The surface covered by this minibinder lay on a DksA C4-type domain-containing protein from Enterococcus. It consisted mainly of a helical stretch, bearing both nonpolar and long polar side chains, and a hydrophobic patch on a loop.

Target sequence: MKINDGKKYKFKTSFVFQEEEILQEDIIGINDIELPVAYCDVYREDEYGMKRLRTIEINLARLKQSIDFESEATYYGECEECRYMLNEYPSGAWGVGYVCAPCAKKLRGEYEL

Starting binder, 63 residues: SSYTFNLEGIIVRVYREGGEWKAEFLNMDFEDEFMDYINKELSEVDPDDVEEARDTLYDVTFH

Folding the sequences together gives this model.
């Protein structure tokens, strides 16, 4: 099984990484791979969505040991306005930014006044 | 001879080939580019120093 940039994964189980707990249901989004490491964002669910906990640099071997490959999905990054993980590619309007649909609507409303 | 390490669940075997350390992961597979990186790092380790080979592997797999 291969780890790919632009993908996100859940974990097989909870564990401690760099003195902080990562939970099984947390999501890691892969931004870039520069051997032997991946540059990633770790997200945890709150009442509004998946909020970024931290950005980490992690060795590919450790990451491969830890992730649930069956959970692989496309990682679209995070909304630049609200900072929650995006659930889809933001086809957002030109001039609004890389933002989720609710934030795009809010920004257009304020901008169009 | 060869040596096998358990690097916190990553099982790796090291052996000498052509006067250099080489690695083989026993419980996971990696692409050729990754294996080339690992073996390049190991190539700079004294072929008589198994502890340094282990430390090098730990640094590039678990850091």
């Amino acid at each position: 099984m291969k780890i790919n940039d632009g993908k996100k994964y859940k974990f097989k189980t909870s564990f401690v990484f760099q003195e902080e707990e990562i939970l099984q249901e947390d999501i890691i989004g892969i931004n870039d791979i520069e051997l032997p490491v991946a540059y990633c964002d770790v997200y945890r669910e709150d009442e509004y969505g998946m909020k970024r906990l931290r950005t980490i640099e992690i060795n590919l071997a450790r990451l491969k040991q830890s992730i649930d490959f069956e959970s692989e999905a496309t990682y679209y990054g995070e909304c630049e306005e609200c900072r929650y993980m995006l659930n889809e590619y933001p086809s957002g309007a030109w001039g609004v930014g890389y933002v989720c649909a609710p934030c795009a609507k809010k920004l257009r409303g304020e901008y169009e006044l | 001879s060869s040596y096998t390490f358990n690097l916190e669940g990553i099982i790796v075997r090291v052996y000498r080939e052509g006067g250099e350390w080489k690695a083989e992961f026993l419980n996971m597979d990696f692409e050729d580019e990754f294996m080339d990186y690992i073996n390049k790092e190991l190539s700079e380790v004294d072929p008589d120093d198994v502890e340094e080979a282990r430390d090098t592997l730990y640094d590039v797999t678990f850091h």

On the target, the helical stretch followed Asn59 and presented Leu60, Ala61, Arg62, Lys64 and Gln65, while the loop supplied Leu35 and Pro36. All structures and outcomes here were predicted rather than measured, and real binding may differ. Each step made one replacement in the current lead, and only a replacement that ranked higher was carried forward.

The first step, F34W, enlarged a ring in the binder's first helix that rested against target Pro36 and Leu60. The variant ranked lower than the start. It could not be placed reliably on the target, perhaps because the indole was too large for the space between loop and helix.

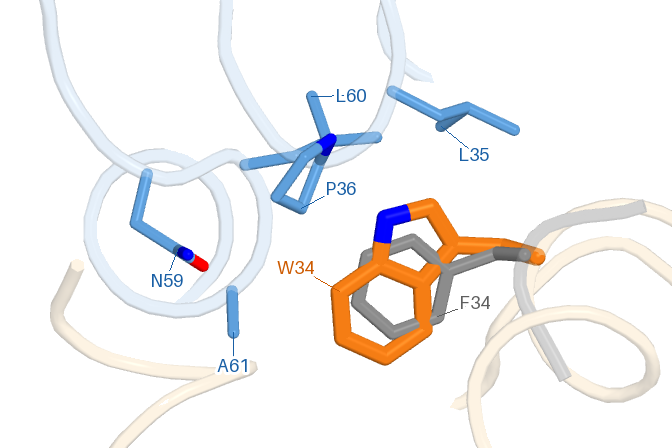
F34W is shown with the old side chain in gray, the new one in orange, and target Leu35, Pro36, Asn59, Leu60 and Ala61 in blue. Each close-up shows one of several predicted models, with close polar atoms joined by dashes; the text counts only contacts that most of the models share.

In the binder's second helix, D59G removed the side chain of Asp59, a residue joined to target Asn59 by a backbone hydrogen bond. This design also ranked lower, and its position on the target was uncertain. Glycine's flexibility may have loosened the helix.

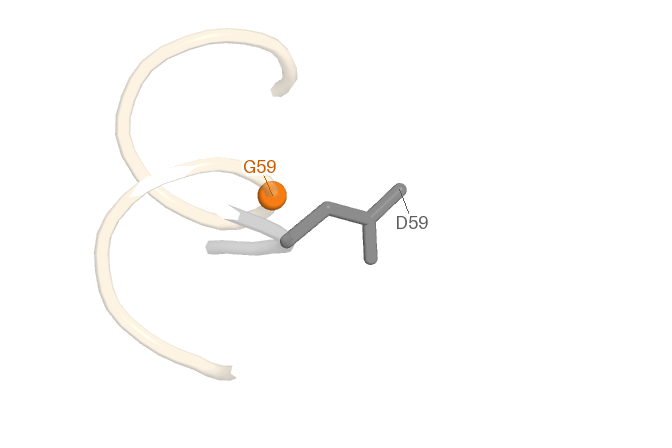
The binder's D59G site is shown, with no target residue near enough to draw.

V60L lengthened the next binder residue, which only grazed target Pro36 and Asn59. It ranked higher and became the current lead. The new leucine made a backbone hydrogen bond to target Asn59. Leucine suits a helix better than β-branched valine does, so it may have helped to position the main chain.

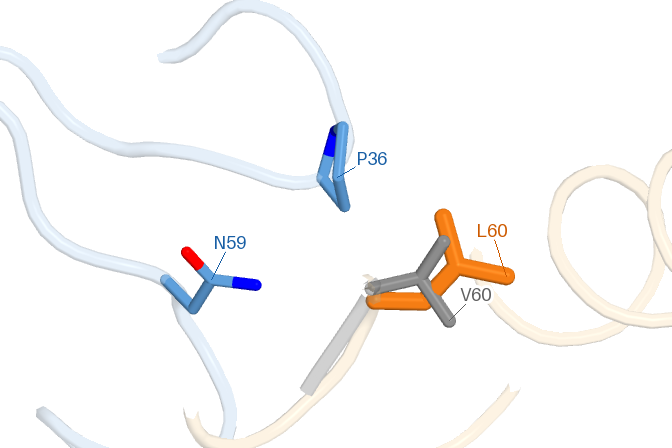
V60L appears beside target Pro36 and Asn59.

G9N gave a side chain to a binder loop glycine that lightly touched target Gln65. The result ranked lower. Asparagine made equally little contact, although binder Ile10 now leaned on Gln65. The contacts did not explain the decline; possibly the turn needed backbone angles that glycine adopts more easily.

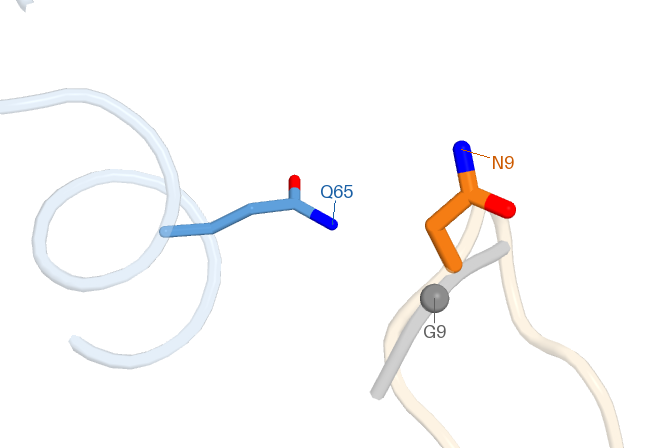
G9N is drawn with target Gln65.

Binder Thr61, changed in T61W, lay against target Ala61 and shared a hydrogen bond with target Arg62, main chain to main chain. With tryptophan the design ranked far lower, and no dependable complex emerged. Such a bond requires the chains to approach closely, which probably left little room for an indole.

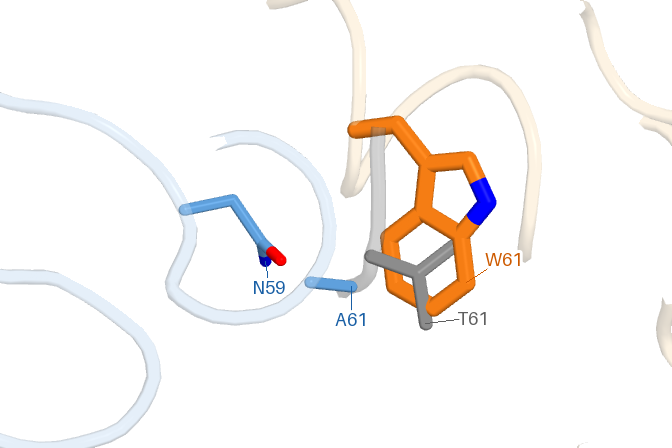
T61W is shown near target Asn59 and Ala61.

F30M put a flexible chain in place of a binder loop ring that covered target Ala61 and Lys64. It ranked lower. Methionine kept both partners and reached target Leu60, and binder Leu7, Glu8 and Ile10 gained contacts with target Arg62. However, binder Met28, Glu33 and Thr61 lost their packing against target Lys64, Leu35 and Ala61, respectively, suggesting a shift that cost more than it returned.

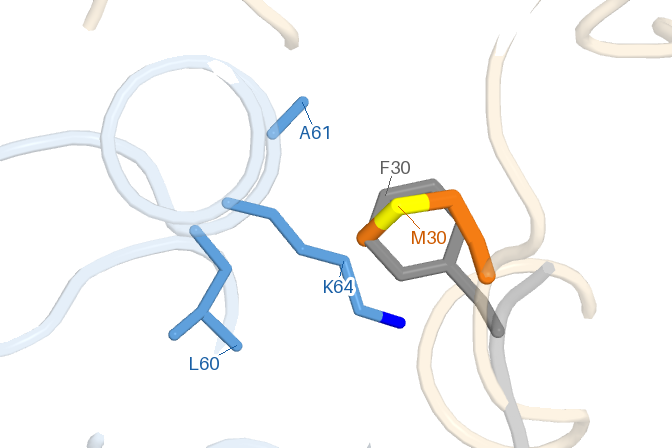
F30M appears with target Leu60, Ala61 and Lys64.

F30Y instead added a hydroxyl to the same ring over target Ala61 and Lys64. This variant ranked far lower and had no well-defined docking. The hydroxyl may have been forced away from water without finding a hydrogen-bond partner.

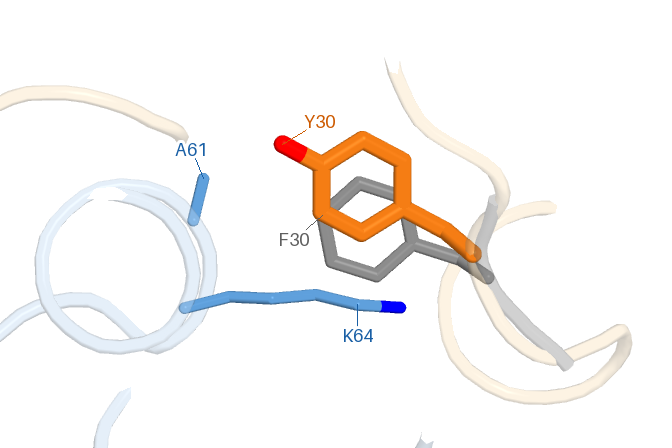
F30Y is drawn beside target Ala61 and Lys64.

F34W was then tried in the lead carrying V60L, again replacing the binder ring that met target Pro36 and Leu60. It ranked far lower. Once more the binder's placement was unreliable, consistent with a size limit in both backgrounds.

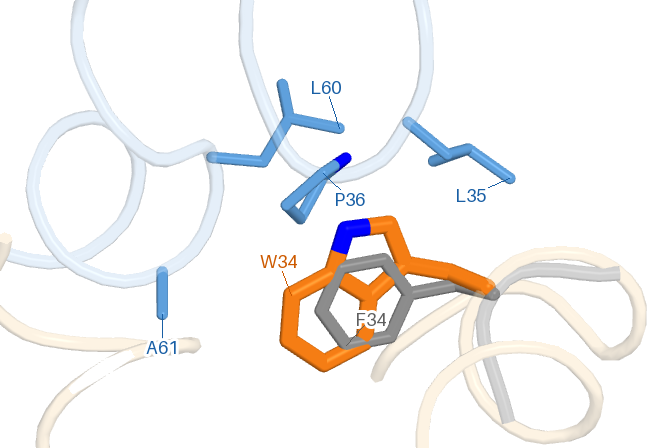
F34W is shown among target Leu35, Pro36, Leu60 and Ala61.

F34Y gave a hydroxyl to that ring against target Pro36 and Leu60. The design ranked higher, and the replacement joined V60L in the current lead. Tyrosine retained both contacts, while binder Phe30 now reached target Leu60 as well. A single ring apparently preserved the fit, and a small adjustment in neighboring packing may have supplied the gain.

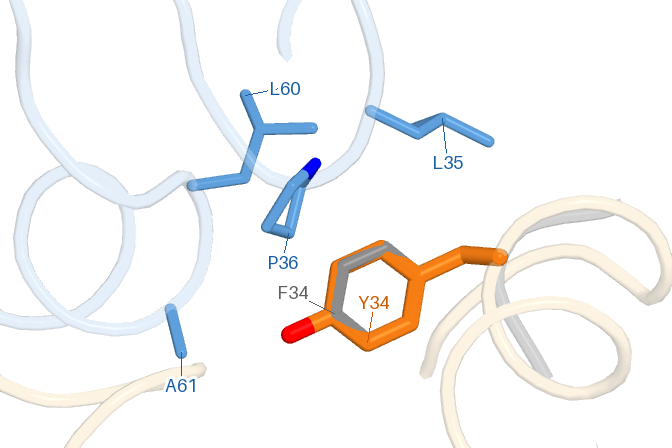
F34Y is shown among target Leu35, Pro36, Leu60 and Ala61.

M28K introduced a positive charge where the binder's loop methionine lay across target Ala61, Lys64 and Gln65. The variant ranked far lower, with no convincing bound arrangement. Lost nonpolar packing was a likely cause, perhaps compounded by repulsion from target Lys64.

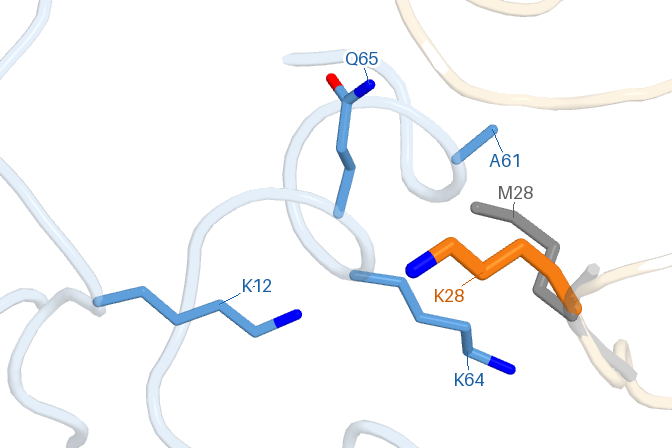
The M28K variant is laid onto the earlier design's pose, with target Lys12, Ala61, Lys64 and Gln65.

F30L exchanged the binder ring that now spanned target Leu60, Ala61 and Lys64 for a smaller, branched side chain. It ranked lower. Leucine touched only Lys64, from which binder Met28 withdrew. Binder Glu31 gained a salt bridge to that lysine, and binder Tyr34 gained packing and a hydrogen bond at target Ala61, but these seemingly could not make up for the ring's coverage.

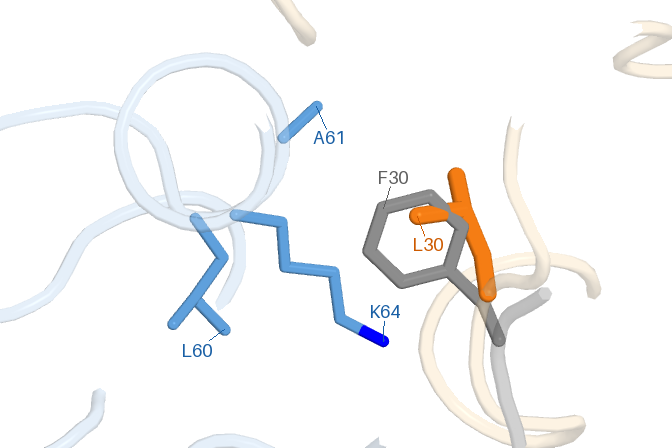
F30L appears with target Leu60, Ala61 and Lys64.

D59H placed an imidazole at binder Asp59, which had a backbone hydrogen bond to target Asn59. The design ranked far lower and could not be docked with confidence. Like glycine, histidine removed the negative charge, which may have mattered in a way the direct contact did not reveal.

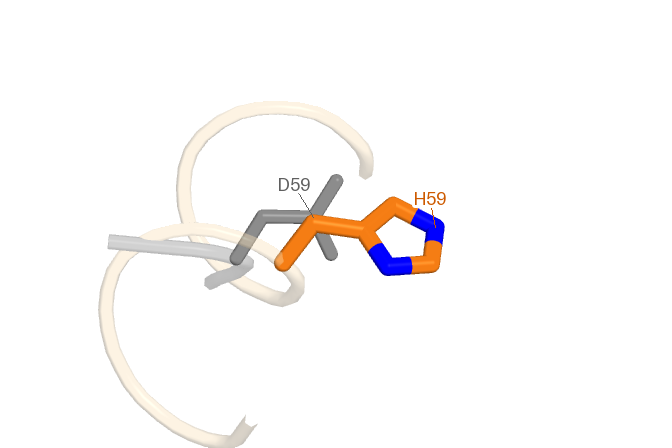
The binder's D59H site is shown, with no target residue within drawing distance.

L60P altered the binder's own Leu60, which in the current lead only brushed target Pro36 and Asn59. Proline ranked lower. It made a backbone hydrogen bond to target Gln18, and binder Glu8, Ile10 and Phe25 found new packing on the target helix. Meanwhile, binder Asp59 and Thr61 lost their hydrogen bonds, and Thr61 left target Ala61. Lacking an amide hydrogen, proline probably distorted the second helix and shifted the binder.

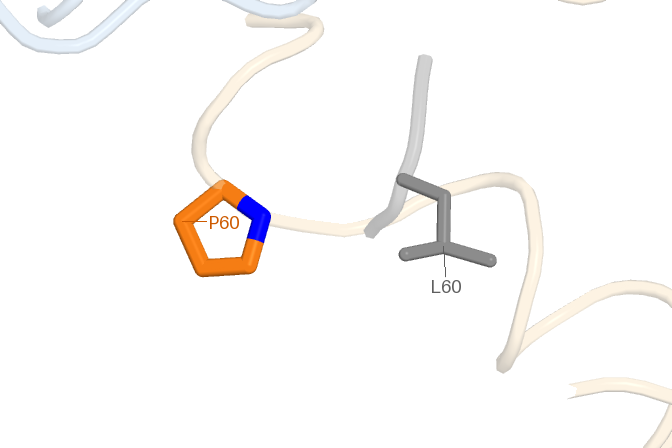
L60P is shown with the old binder laid onto the new pose and no target residue close enough to draw.

E33S shortened a glutamate in the binder's first helix that rested on target Leu35. This step ranked far lower. Serine scarcely reached the leucine, and the hydrogen bonds from binder Asp59 and Thr61 to target Asn59 and Arg62 disappeared. Glutamate's methylene groups may have provided a support that kept other parts of the interface aligned.

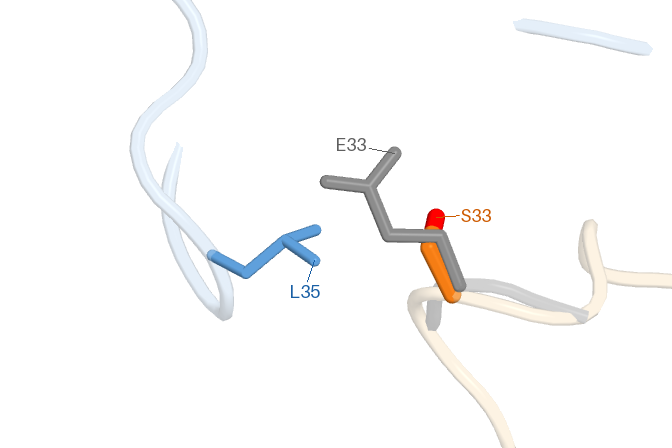
E33S is drawn with target Leu35.

With M28Y, an aromatic ring replaced the binder methionine that contacted target Ala61, Lys64 and Gln65. It ranked far lower, leaving the geometry of the complex unresolved. Taken with the lysine result, this suggested a site suited to a chain both flexible and nonpolar.

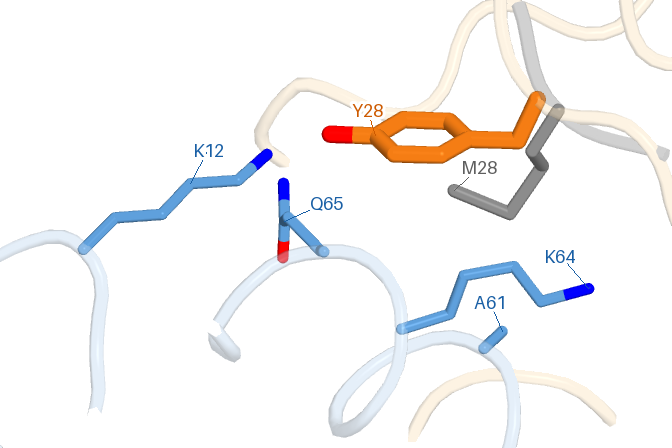
M28Y appears with target Lys12, Ala61, Lys64 and Gln65.

D59N kept the shape but removed the charge of binder Asp59, the backbone hydrogen-bond partner of target Asn59. The variant ranked far lower. Its new asparagine held no consistent contact with the target. Glycine, histidine and asparagine thus all pointed to a role for the carboxylate, possibly in stabilizing the binder or attracting the target's basic helical stretch.

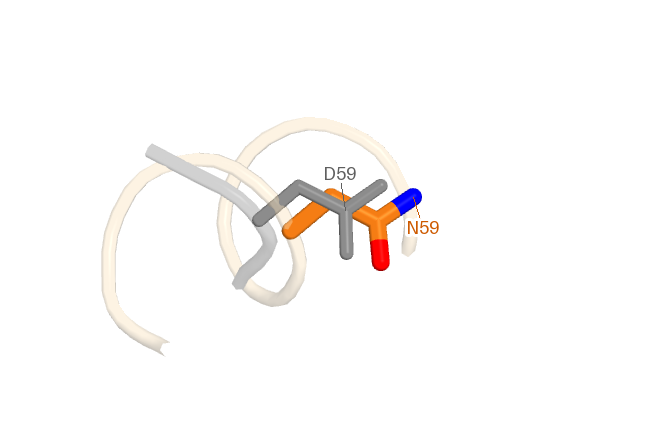
The binder's D59N site is shown, with no target residue near enough to include.

F62Y added a hydroxyl to a ring in the binder's second helix that lay against target Arg62. The design ranked far higher and became the current lead. Tyrosine preserved the packing and added hydrogen bonding to Arg62 through both backbone and side chain, although binder His63 lost a backbone hydrogen bond to target Asn59. Arginine offers a broad surface along with hydrogen-bond donors, and tyrosine probably made use of both.

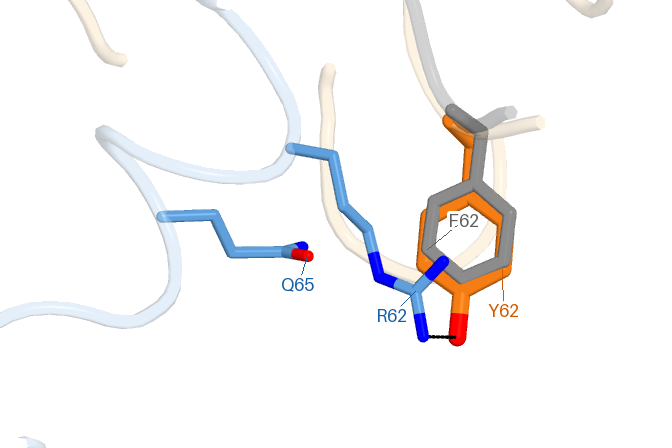
F62Y is drawn beside target Arg62 and Gln65.

E8Y replaced a binder loop glutamate linked to target Gln65 by a backbone hydrogen bond. It ranked lower. The bond survived, but the ring added no contact, and binder Tyr34 lost its packing against target Leu35. A small shift across the interface may have been responsible.

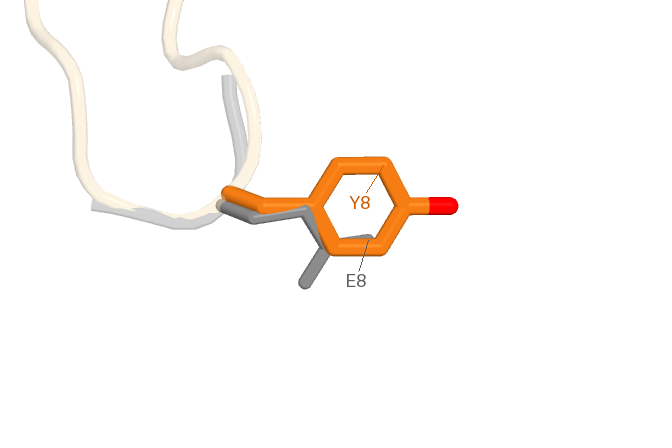
The binder's E8Y site is shown, with no target residue close enough to appear.

The best design overall carried V60L, F34Y and F62Y. It ranked far higher than the start, and its interface was predicted with confidence.

Final binder: SSYTFNLEGIIVRVYREGGEWKAEFLNMDFEDEYMDYINKELSEVDPDDVEEARDTLYDLTYH

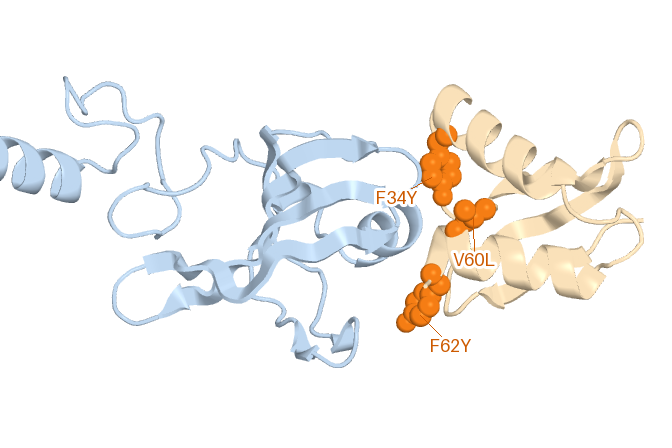
The whole final complex is shown with the target in pale blue, the binder in pale orange, and side chains differing from the start as orange spheres.

The predictions favored closely fitted nonpolar cover for the target helix: binder Phe30 over target Leu60, Ala61 and Lys64, with flexible Met28 alongside it. Binder Ile10, never varied, also covered target Ala61 and Gln65. At the target's Leu35 and Pro36 patch, they favored tyrosine at binder position 34 and the reach of glutamate at 33, accompanied by the untested Tyr37. In the binder's second helix, they favored acidic Asp59, helix-forming Leu60, compact Thr61, and a tyrosine at 62 able both to lie against target Arg62 and to hydrogen-bond with it.

The predictions disfavored tryptophan at binder positions 34 and 61, lysine or tyrosine at 28, serine at 33, proline at 60, and every replacement tried at 8, 9, 30 and 59. An added hydroxyl had to be judged site by site, since the same change from phenylalanine to tyrosine ranked higher at 34, far higher at 62 and far lower at 30.